# A nanobody against a Lygus hesperus dehydrogenase/reductase

The starting design is a 124-residue nanobody that sits across helices and a short strand of its target, with CDR3 making most of the contacts. The target is dehydrogenase/reductase SDR family member 11 from Lygus hesperus, and the sequence used may be just one domain of it.

Target sequence: MSDLEGKVVIVTGASSGIGEAIVVQLVDAGLRVAGLARRIGRVEKLAQSLEGKKGALSPVKCDVSVEDEVKNAFAWVEANLGPPTALINNAGVLKQGVLTAHPVTV

Starting nanobody: QVKLEESGGGSVQTGGSLRLTCAASGRTSGLYIMGWFRQAPGKEREFVSGIILFLGNTGYADSVKGRFTISRDNAKNTVDLQMNSLKPEDTAIYYCAADRGVSSDLARDDYDYWGQGTQVTVSS

Here is the predicted structure of the unmutated complex.
């Protein structure tokens, strides 16, 4: 886990119960997490509760069924957090052409 | 959460200028777009101008193109609206709005965060 500190991970469906649990574990491990959700109120509350941890959660309001929004989210993450090293596709609806070459197998 | 505070409103004669500032505070990291809307008495709120914060891309309603300029200062978390060649039709309450949604549609009216508004009055 320490070799993952500071790396950038995108988690889709971050407002779900499973997505929130994934985000907490990644932030505890020191990762910079972009949490994508259509409605970000829960993700924002989660980000507040994670202040001061090794990693961080950045809420990104994104409808992953809309290809342009996914492209915009990835561009924003790259510019503001750094190049993502992994994608955890918890929402299950992403177009193949916008996914990175670094799928996460955890 | 995010708080938005507008300033710079006031009264001006036709042809005059005003500069509005919107200051964002709170959890501002991750805001994607900020913009200005306005509402005249008896009318629905309408889009005026918006900006994608990290890209700098701007958009304007047709009624204000060439007269209004939106700009940002990401270090200060502010967005300004320079309003030139003001007309009586520009009289309205101007609202700052901000959103985390990564849509390129700056004119949508479902922004998550809104200021209290500032009055702009243009007399003939």
């Amino acid at each position: 886990m320490s070799d993952l500190e500071g790396k950038v991970v995108i988690v889709t469906g971050a407002s779900s119960g499973i997505g929130e649990a994934i985000v907490v574990q990644l932030v505890d491990a020191g990762l910079r997490v972009a949490g994508l959700a259509r409605r970000i109120g829960r993700v924002e509350k989660l980000a507040q509760s994670l202040e001061g941890k090794k990693g961080a959660l950045s809420p990104v309001k994104c409808d992953v069924s809309v290809e342009d929004e996914v492209k915009n989210a990835f561009a924003w993450v790259e510019a503001n957090l750094g190049p993502p090293t992994a994608l955890i596709n918890n929402a299950g609806v992403l177009k193949q052409g916008v996914l990175t070459a670094h799928p996460v197998t955890v | 959460q995010v708080k938005l505070e507008e300033s710079g409103g006031g009264s001006v004669q036709t042809g005059g200028s005003l500069r509005l500032t919107c200051a964002a505070s709170g959890r501002t990291s991750g805001l994607y777009i900020m913009g200005w809307f306005r509402q005249a008495p008896g009318k629905e709120r309408e889009f005026v101008s918006g900006i994608i914060l990290f890209l700098g891309n701007t958009g304007y309603a047709d009624s204000v193109k060439g007269r209004f300029t939106i700009s940002r200062d990401n270090a200060k978390n502010t967005v300004d609206l320079q309003m030139n060649s003001l007309k009586p039709e520009d009289t309205a309450i101007y609202y700052c709005a901000a959103d985390r949604g990564v849509s390129s549609d700056l004119a949508r009216d479902d922004y998550d965060y809104w200021g209290q508004g500032t009055q702009v009055t243009v007399s003939s």

Numbering runs sequentially along each chain, without an antibody scheme. Nothing here is measured in the laboratory: all structures and effects on binding are a model's predictions.

In CDR3, binder Val102 pairs its backbone with that of target Lys61, while Asp99 and Asp112 form salt bridges to the lysine's side chain. Binder Arg100 and Tyr113 engage target Glu44, and binder Ser104 hydrogen-bonds to target Asn72. From the other loops, Tyr32 and Phe54 lie against target Trp76, and Arg27 forms a salt bridge with target Glu51. Each new design mutates the nanobody and is compared with the running best, initially this starting design.

## CDR3 and its neighbours

What happens when p.Tyr32Phe and p.Val102Ile are made together?

The design ranks far lower. Beforehand, binder Tyr32 rests on target Trp76, and binder Val102 nestles among target Cys62, Glu69, Asn72 and Ala73. Afterwards, the model cannot place the nanobody reliably. The missing hydroxyl may matter, or the extra carbon may crowd a snug site, but the two effects cannot be separated.

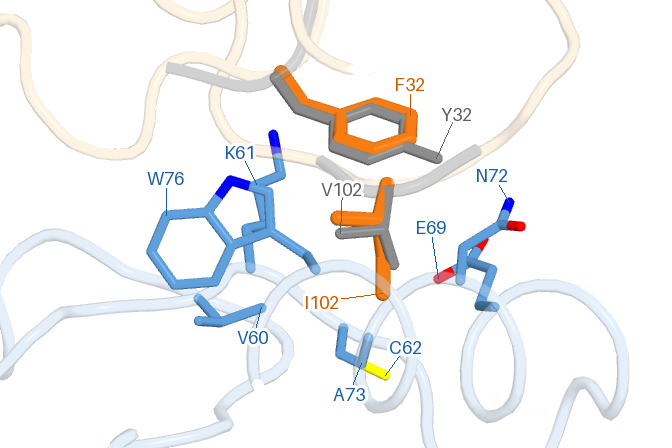
Binder p.Val102Ile and p.Tyr32Phe near target Lys61, Cys62, Glu69, Asn72, Ala73 and Trp76, with old side chains gray, new ones orange and target residues blue. These views use one predicted model apiece and draw its polar contacts as dashes; the description keeps to bonds found in a majority of the models.

How does the pair p.Asp99Trp and p.Ser104Leu fare?

It is predicted to weaken binding greatly. Binder Asp99 offers a negative charge to target Lys61, and binder Ser104 a hydrogen bond to target Asn72. The bulkier, hydrophobic replacements can reproduce neither, and no dependable pose emerges. Either mutation could be responsible.

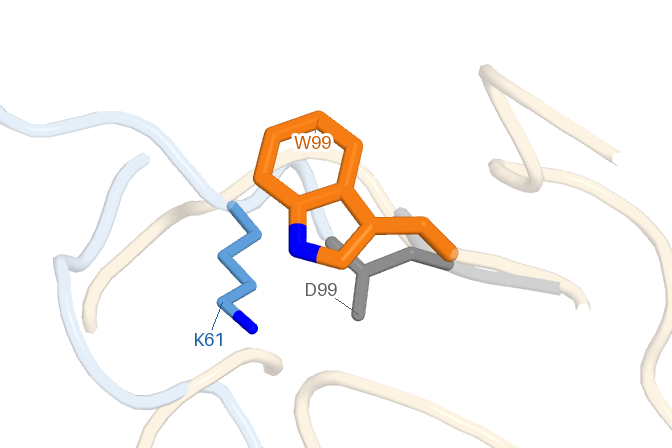
Binder p.Asp99Trp beside target Lys61, with the variant laid onto the earlier design's pose.

What does p.Gly101Lys do in the middle of CDR3?

This design ranks far below the running best. The binder's glycine only grazes target Lys61, and with lysine in its place the binding mode becomes uncertain. Repulsion between neighbouring positive charges is a plausible cause.

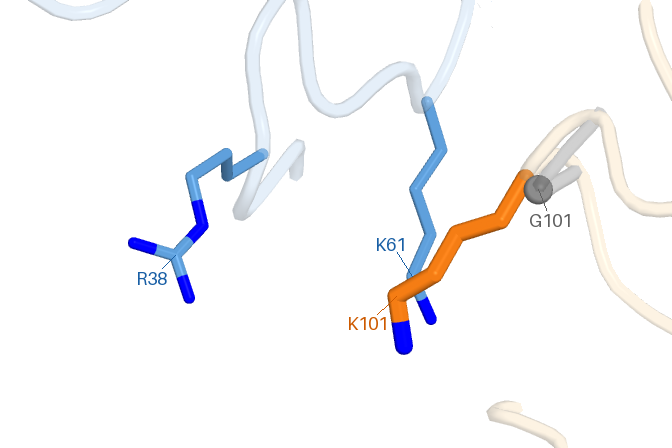
Binder p.Gly101Lys near target Arg38 and Lys61, with the variant laid onto the earlier design's pose.

## Around target Trp76 and Glu44

What is the effect of p.Gly30Phe in CDR1?

The mutation is predicted to weaken binding. Binder Gly30 makes only glancing contact with target Trp76, and the phenylalanine design has no trustworthy pose. The ring may not fit, or the loop may need glycine's backbone freedom.

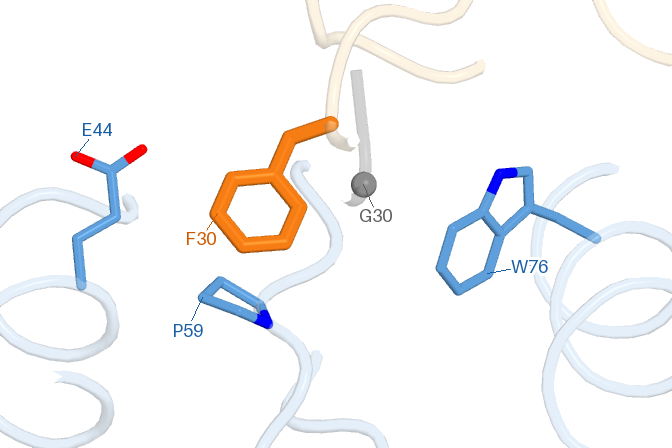
Binder p.Gly30Phe with target Glu44, Pro59 and Trp76.

Where does p.Arg100Leu leave the design?

It ranks about level with the running best, which stays in place. Binder Arg100 lies against target Ile40 and Glu44 and forms a salt bridge with the latter. Leucine gives up these contacts and leans on target Lys61 instead. The salt bridge appears dispensable, perhaps because the new packing compensates.

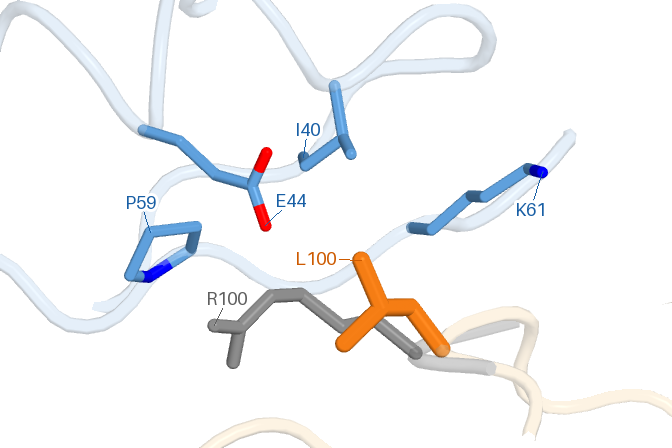
Binder p.Arg100Leu among target Ile40, Glu44, Pro59 and Lys61.

What follows from p.Tyr32Val?

Predicted binding weakens sharply. The binder's tyrosine presents a broad ring to target Trp76, whereas short, branched valine has much less reach, and the model no longer settles on a pose. As a lone mutation, it shows that the prediction is sensitive to position 32 itself.

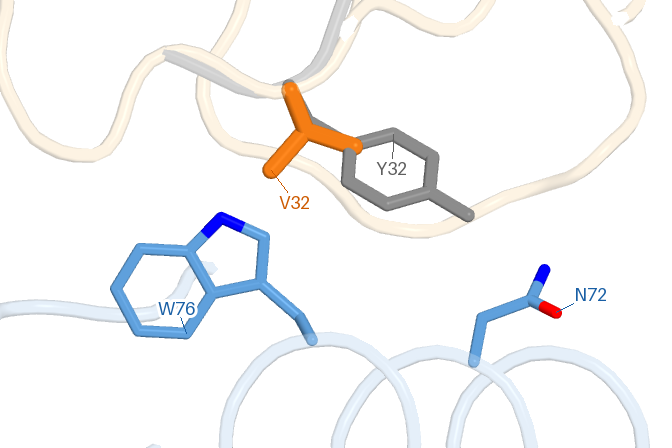
Binder p.Tyr32Val near target Asn72 and Trp76.

How does p.Phe54Ile play out in CDR2?

The design ranks lower. Binder Phe54 covers a hydrophobic helix surface formed by target Ala75, Trp76 and Ala79. Isoleucine is also hydrophobic, yet leaves the placement in doubt, suggesting that the ring's size and flat shape count.

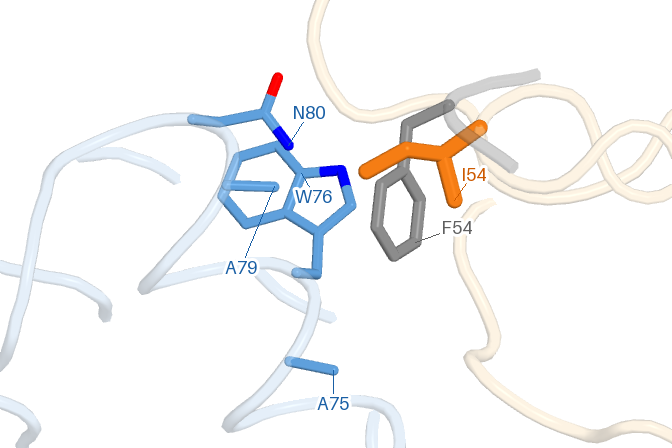
Binder p.Phe54Ile against target Ala75, Trp76, Ala79 and Asn80.

What comes of p.Leu31Phe?

Predicted binding is essentially unchanged, and the mutation is not kept. Binder Leu31 brushes target Trp76, while phenylalanine makes no lasting contact. Neighbouring binder Tyr32 gains contact with target Asn72, without an evident net benefit.

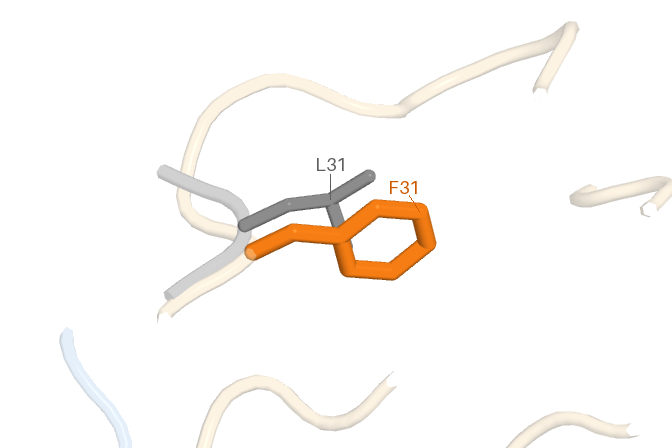
Binder p.Leu31Phe, with no target residue close enough to be drawn.

And what of p.Arg100Trp?

The ranking hardly moves, so arginine stays. The binder's tryptophan loses the salt bridge but still touches target Ile40 and Glu44, and it extends to target Pro59 and Lys61. As with leucine, packing may stand in for charge, though wider contact brings no clear gain.

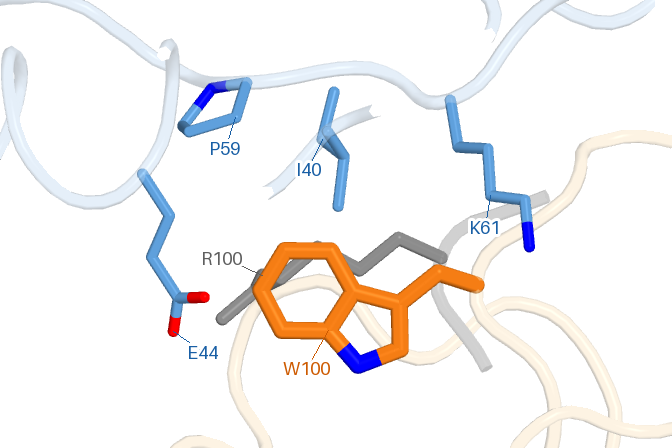
Binder p.Arg100Trp among target Ile40, Glu44, Pro59 and Lys61.

What does p.Tyr32Gln make of this site?

The design ranks much lower, and its pose is unresolved. Glutamine can form hydrogen bonds but lacks the ring that binder Tyr32 sets against target Trp76. Taken with valine, this suggests that neither a small hydrophobic group nor a flexible polar one replaces tyrosine's aromatic surface.

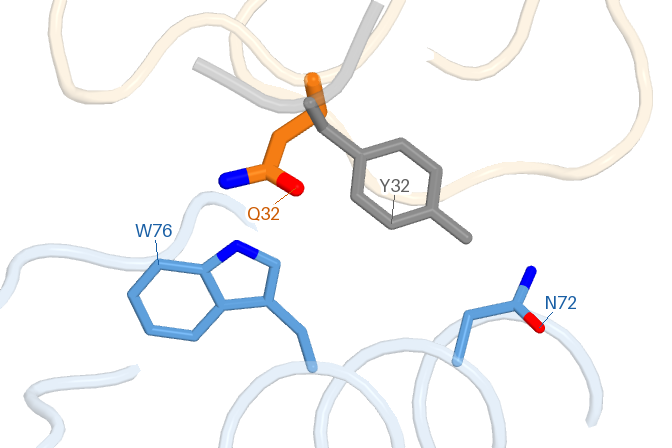
Binder p.Tyr32Gln near target Asn72 and Trp76.

## Along the CDR3 loop

How do p.Asp112Asn and p.Tyr113Ala act in combination?

Together they are predicted to weaken binding substantially. Asparagine removes the charge with which binder Asp112 pairs with target Lys61, and alanine removes binder Tyr113's ring and its hydrogen bond to target Glu44. No reliable complex results. These polar contacts may anchor the end of the loop, though their separate contributions are unknown.

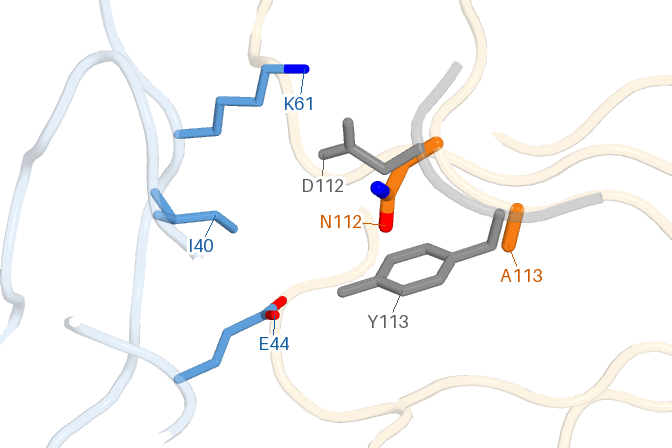
Binder p.Asp112Asn and p.Tyr113Ala with target Ile40, Glu44 and Lys61.

What is the result of p.Ser103Gly?

The design ranks about the same and is not carried forward. Binder Ser103 skims target Glu69 and Asn72, and glycine retains only a faint touch on Glu69. The serine side chain seems to contribute little.

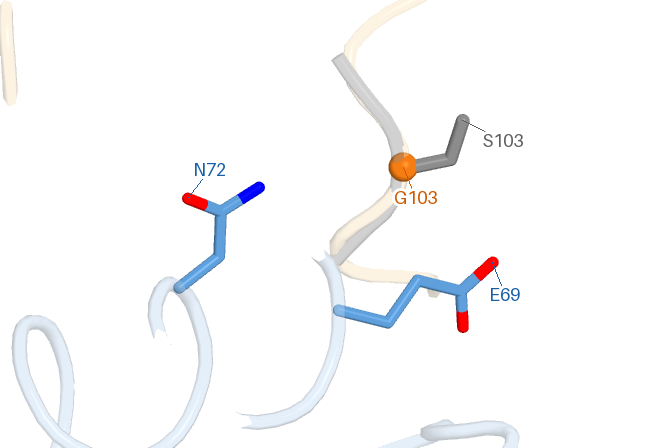
Binder p.Ser103Gly near target Glu69 and Asn72.

What do p.Leu55Asn and p.Gly101Tyr do together?

They are predicted to strengthen binding greatly, and this design becomes the running best. Binder position 55 in CDR2 has no persistent target contact with either side chain. At binder position 101, glycine's slight touch gives way to a tyrosine that lies against target Lys61 and Glu69 and hydrogen-bonds to Glu69.

An uncharged ring suits the hydrocarbon stems of these side chains, and a hydroxyl suits the carboxylate. The earlier lysine result therefore probably reflects charge or shape more than a lack of room. Tyrosine is the likelier source of the gain, but no design separates it from Asn55.

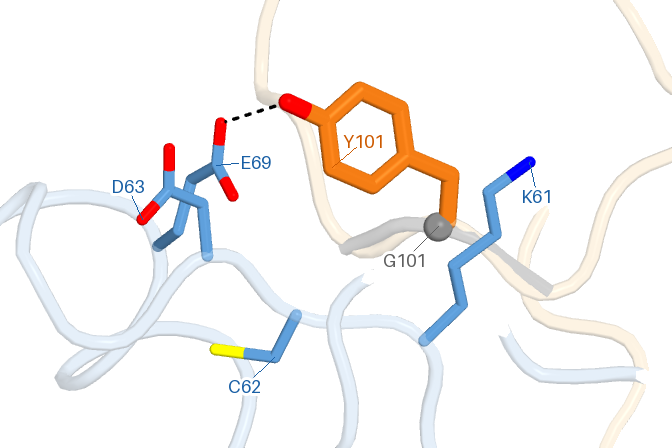
Binder p.Gly101Tyr with target Lys61, Cys62, Asp63 and Glu69.

## CDR1 and CDR3 side by side

With Asn55 and Tyr101 in place, how do p.Tyr32Ile and p.Ser103Phe fare?

The design ranks far lower, with no convincing pose. It removes the binder's ring from target Trp76 and adds a bulky one where serine lightly meets target Glu69 and Asn72. The earlier results at position 32 could account for this, so phenylalanine at 103 cannot be judged separately.

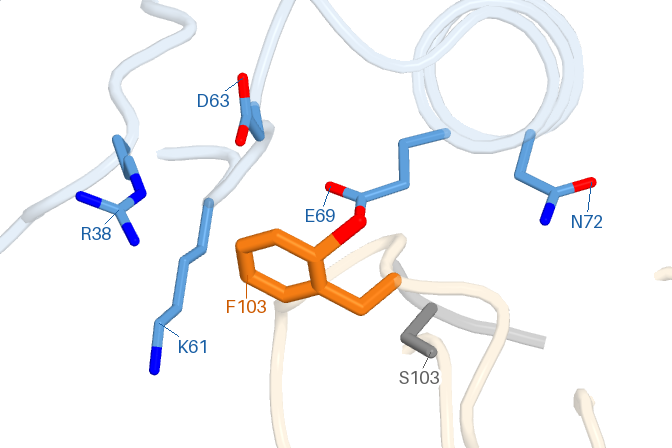
Binder p.Ser103Phe near target Arg38, Lys61, Asp63, Glu69 and Asn72.

What does p.Ile33Arg change in CDR1?

It is predicted to strengthen binding, and the design takes over as the running best. Neither isoleucine nor arginine holds a contact with the target, but CDR3's contacts shift. Binder Arg100 gains packing against target Ile40 and Pro59 and a backbone hydrogen bond with target Lys61. It stops packing against target Glu44, while keeping that salt bridge, and binder Asp99 loses its salt bridge to Lys61.

The effect seems indirect, perhaps through the way CDR3 is supported, and the contacts alone do not explain it.

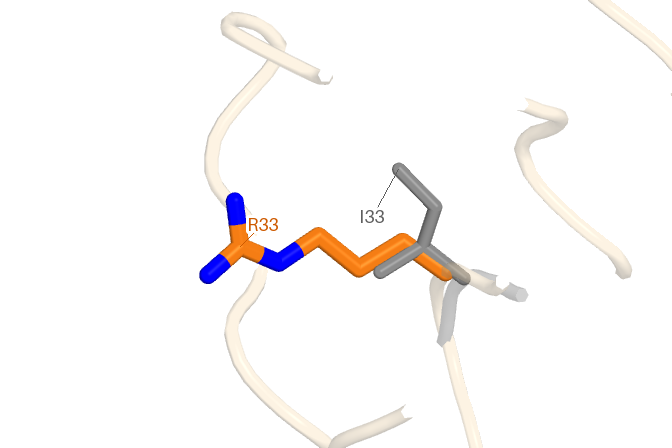
Binder p.Ile33Arg, with no target residue close enough to be drawn.

How does p.Leu31Phe behave next to the new Arg33?

Once again the ranking is about even, and leucine stays. Both binder side chains only just reach target Trp76. Similar results in both settings suggest a peripheral position where a ring adds little.

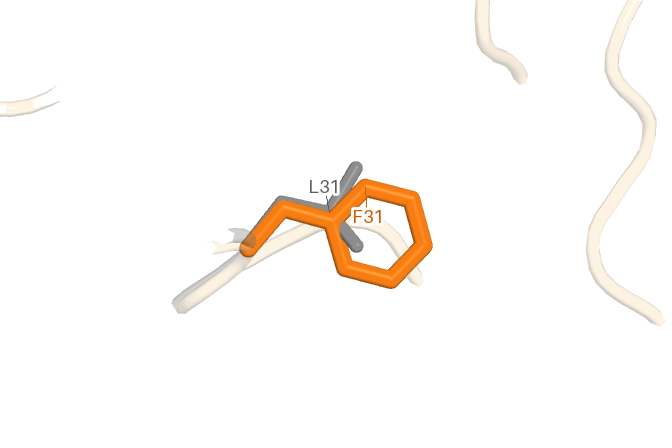
Binder p.Leu31Phe in the Arg33 design, with no target residue near enough to be drawn.

What happens with p.Arg27Thr and p.Arg100Gln?

The pair ranks lower than the running best. Binder Arg27 rests on target Gln48 and forms a salt bridge with target Glu51, while the shorter threonine makes no stable contact. At binder position 100, glutamine keeps contact with target Ile40 but loses Pro59, the Glu44 salt bridge and the backbone bond to Lys61. Earlier tolerance at 100 makes Arg27 a suspect, but Arg100 has since changed its contacts, so either loss may matter.

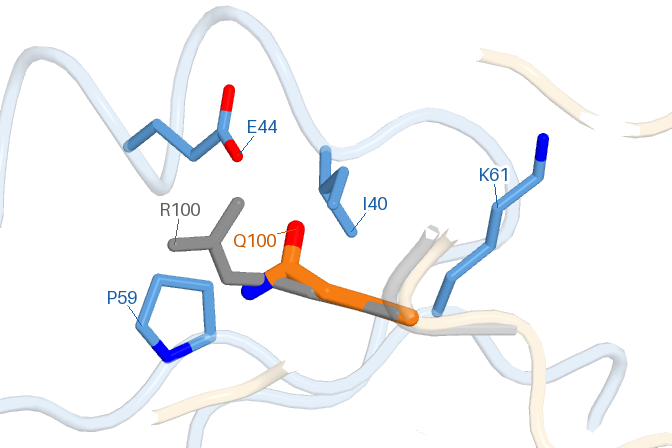
Binder p.Arg100Gln among target Ile40, Glu44, Pro59 and Lys61.

## The whole interface

The best design overall carries p.Ile33Arg, p.Leu55Asn and p.Gly101Tyr. It ranks far higher than the starting design, and its interface is predicted with confidence.

Final nanobody: QVKLEESGGGSVQTGGSLRLTCAASGRTSGLYRMGWFRQAPGKEREFVSGIILFNGNTGYADSVKGRFTISRDNAKNTVDLQMNSLKPEDTAIYYCAADRYVSSDLARDDYDYWGQGTQVTVSS

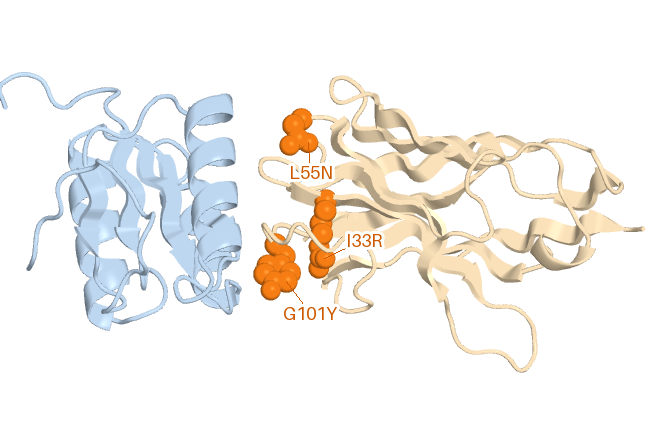
The final complex, with the target pale blue, the binder pale orange and side chains that differ from the start as orange spheres.

The predictions favor aromatic binder residues against target Trp76, namely tyrosine at 32 and phenylalanine at 54. They also favor a CDR3 that pairs its backbone with target Lys61 through positions 100 and 102, with tyrosine at 101 reaching target Glu69. Arg33 helps without touching the target, and Asn55 accompanies the largest gain with its own role unknown.

Compact Val102 and the polar contacts of binder Ser104, Asp112, Tyr113 and Arg27, to target Asn72, Lys61, Glu44 and Glu51 respectively, look worth keeping, although each is changed only alongside another mutation. Binder positions 31 and 103 tolerate phenylalanine and glycine respectively, and position 100 accepts leucine or tryptophan in the starting design. The predictions argue against lysine at 101, phenylalanine at 30, and giving up the aromatic ring at 32 or 54.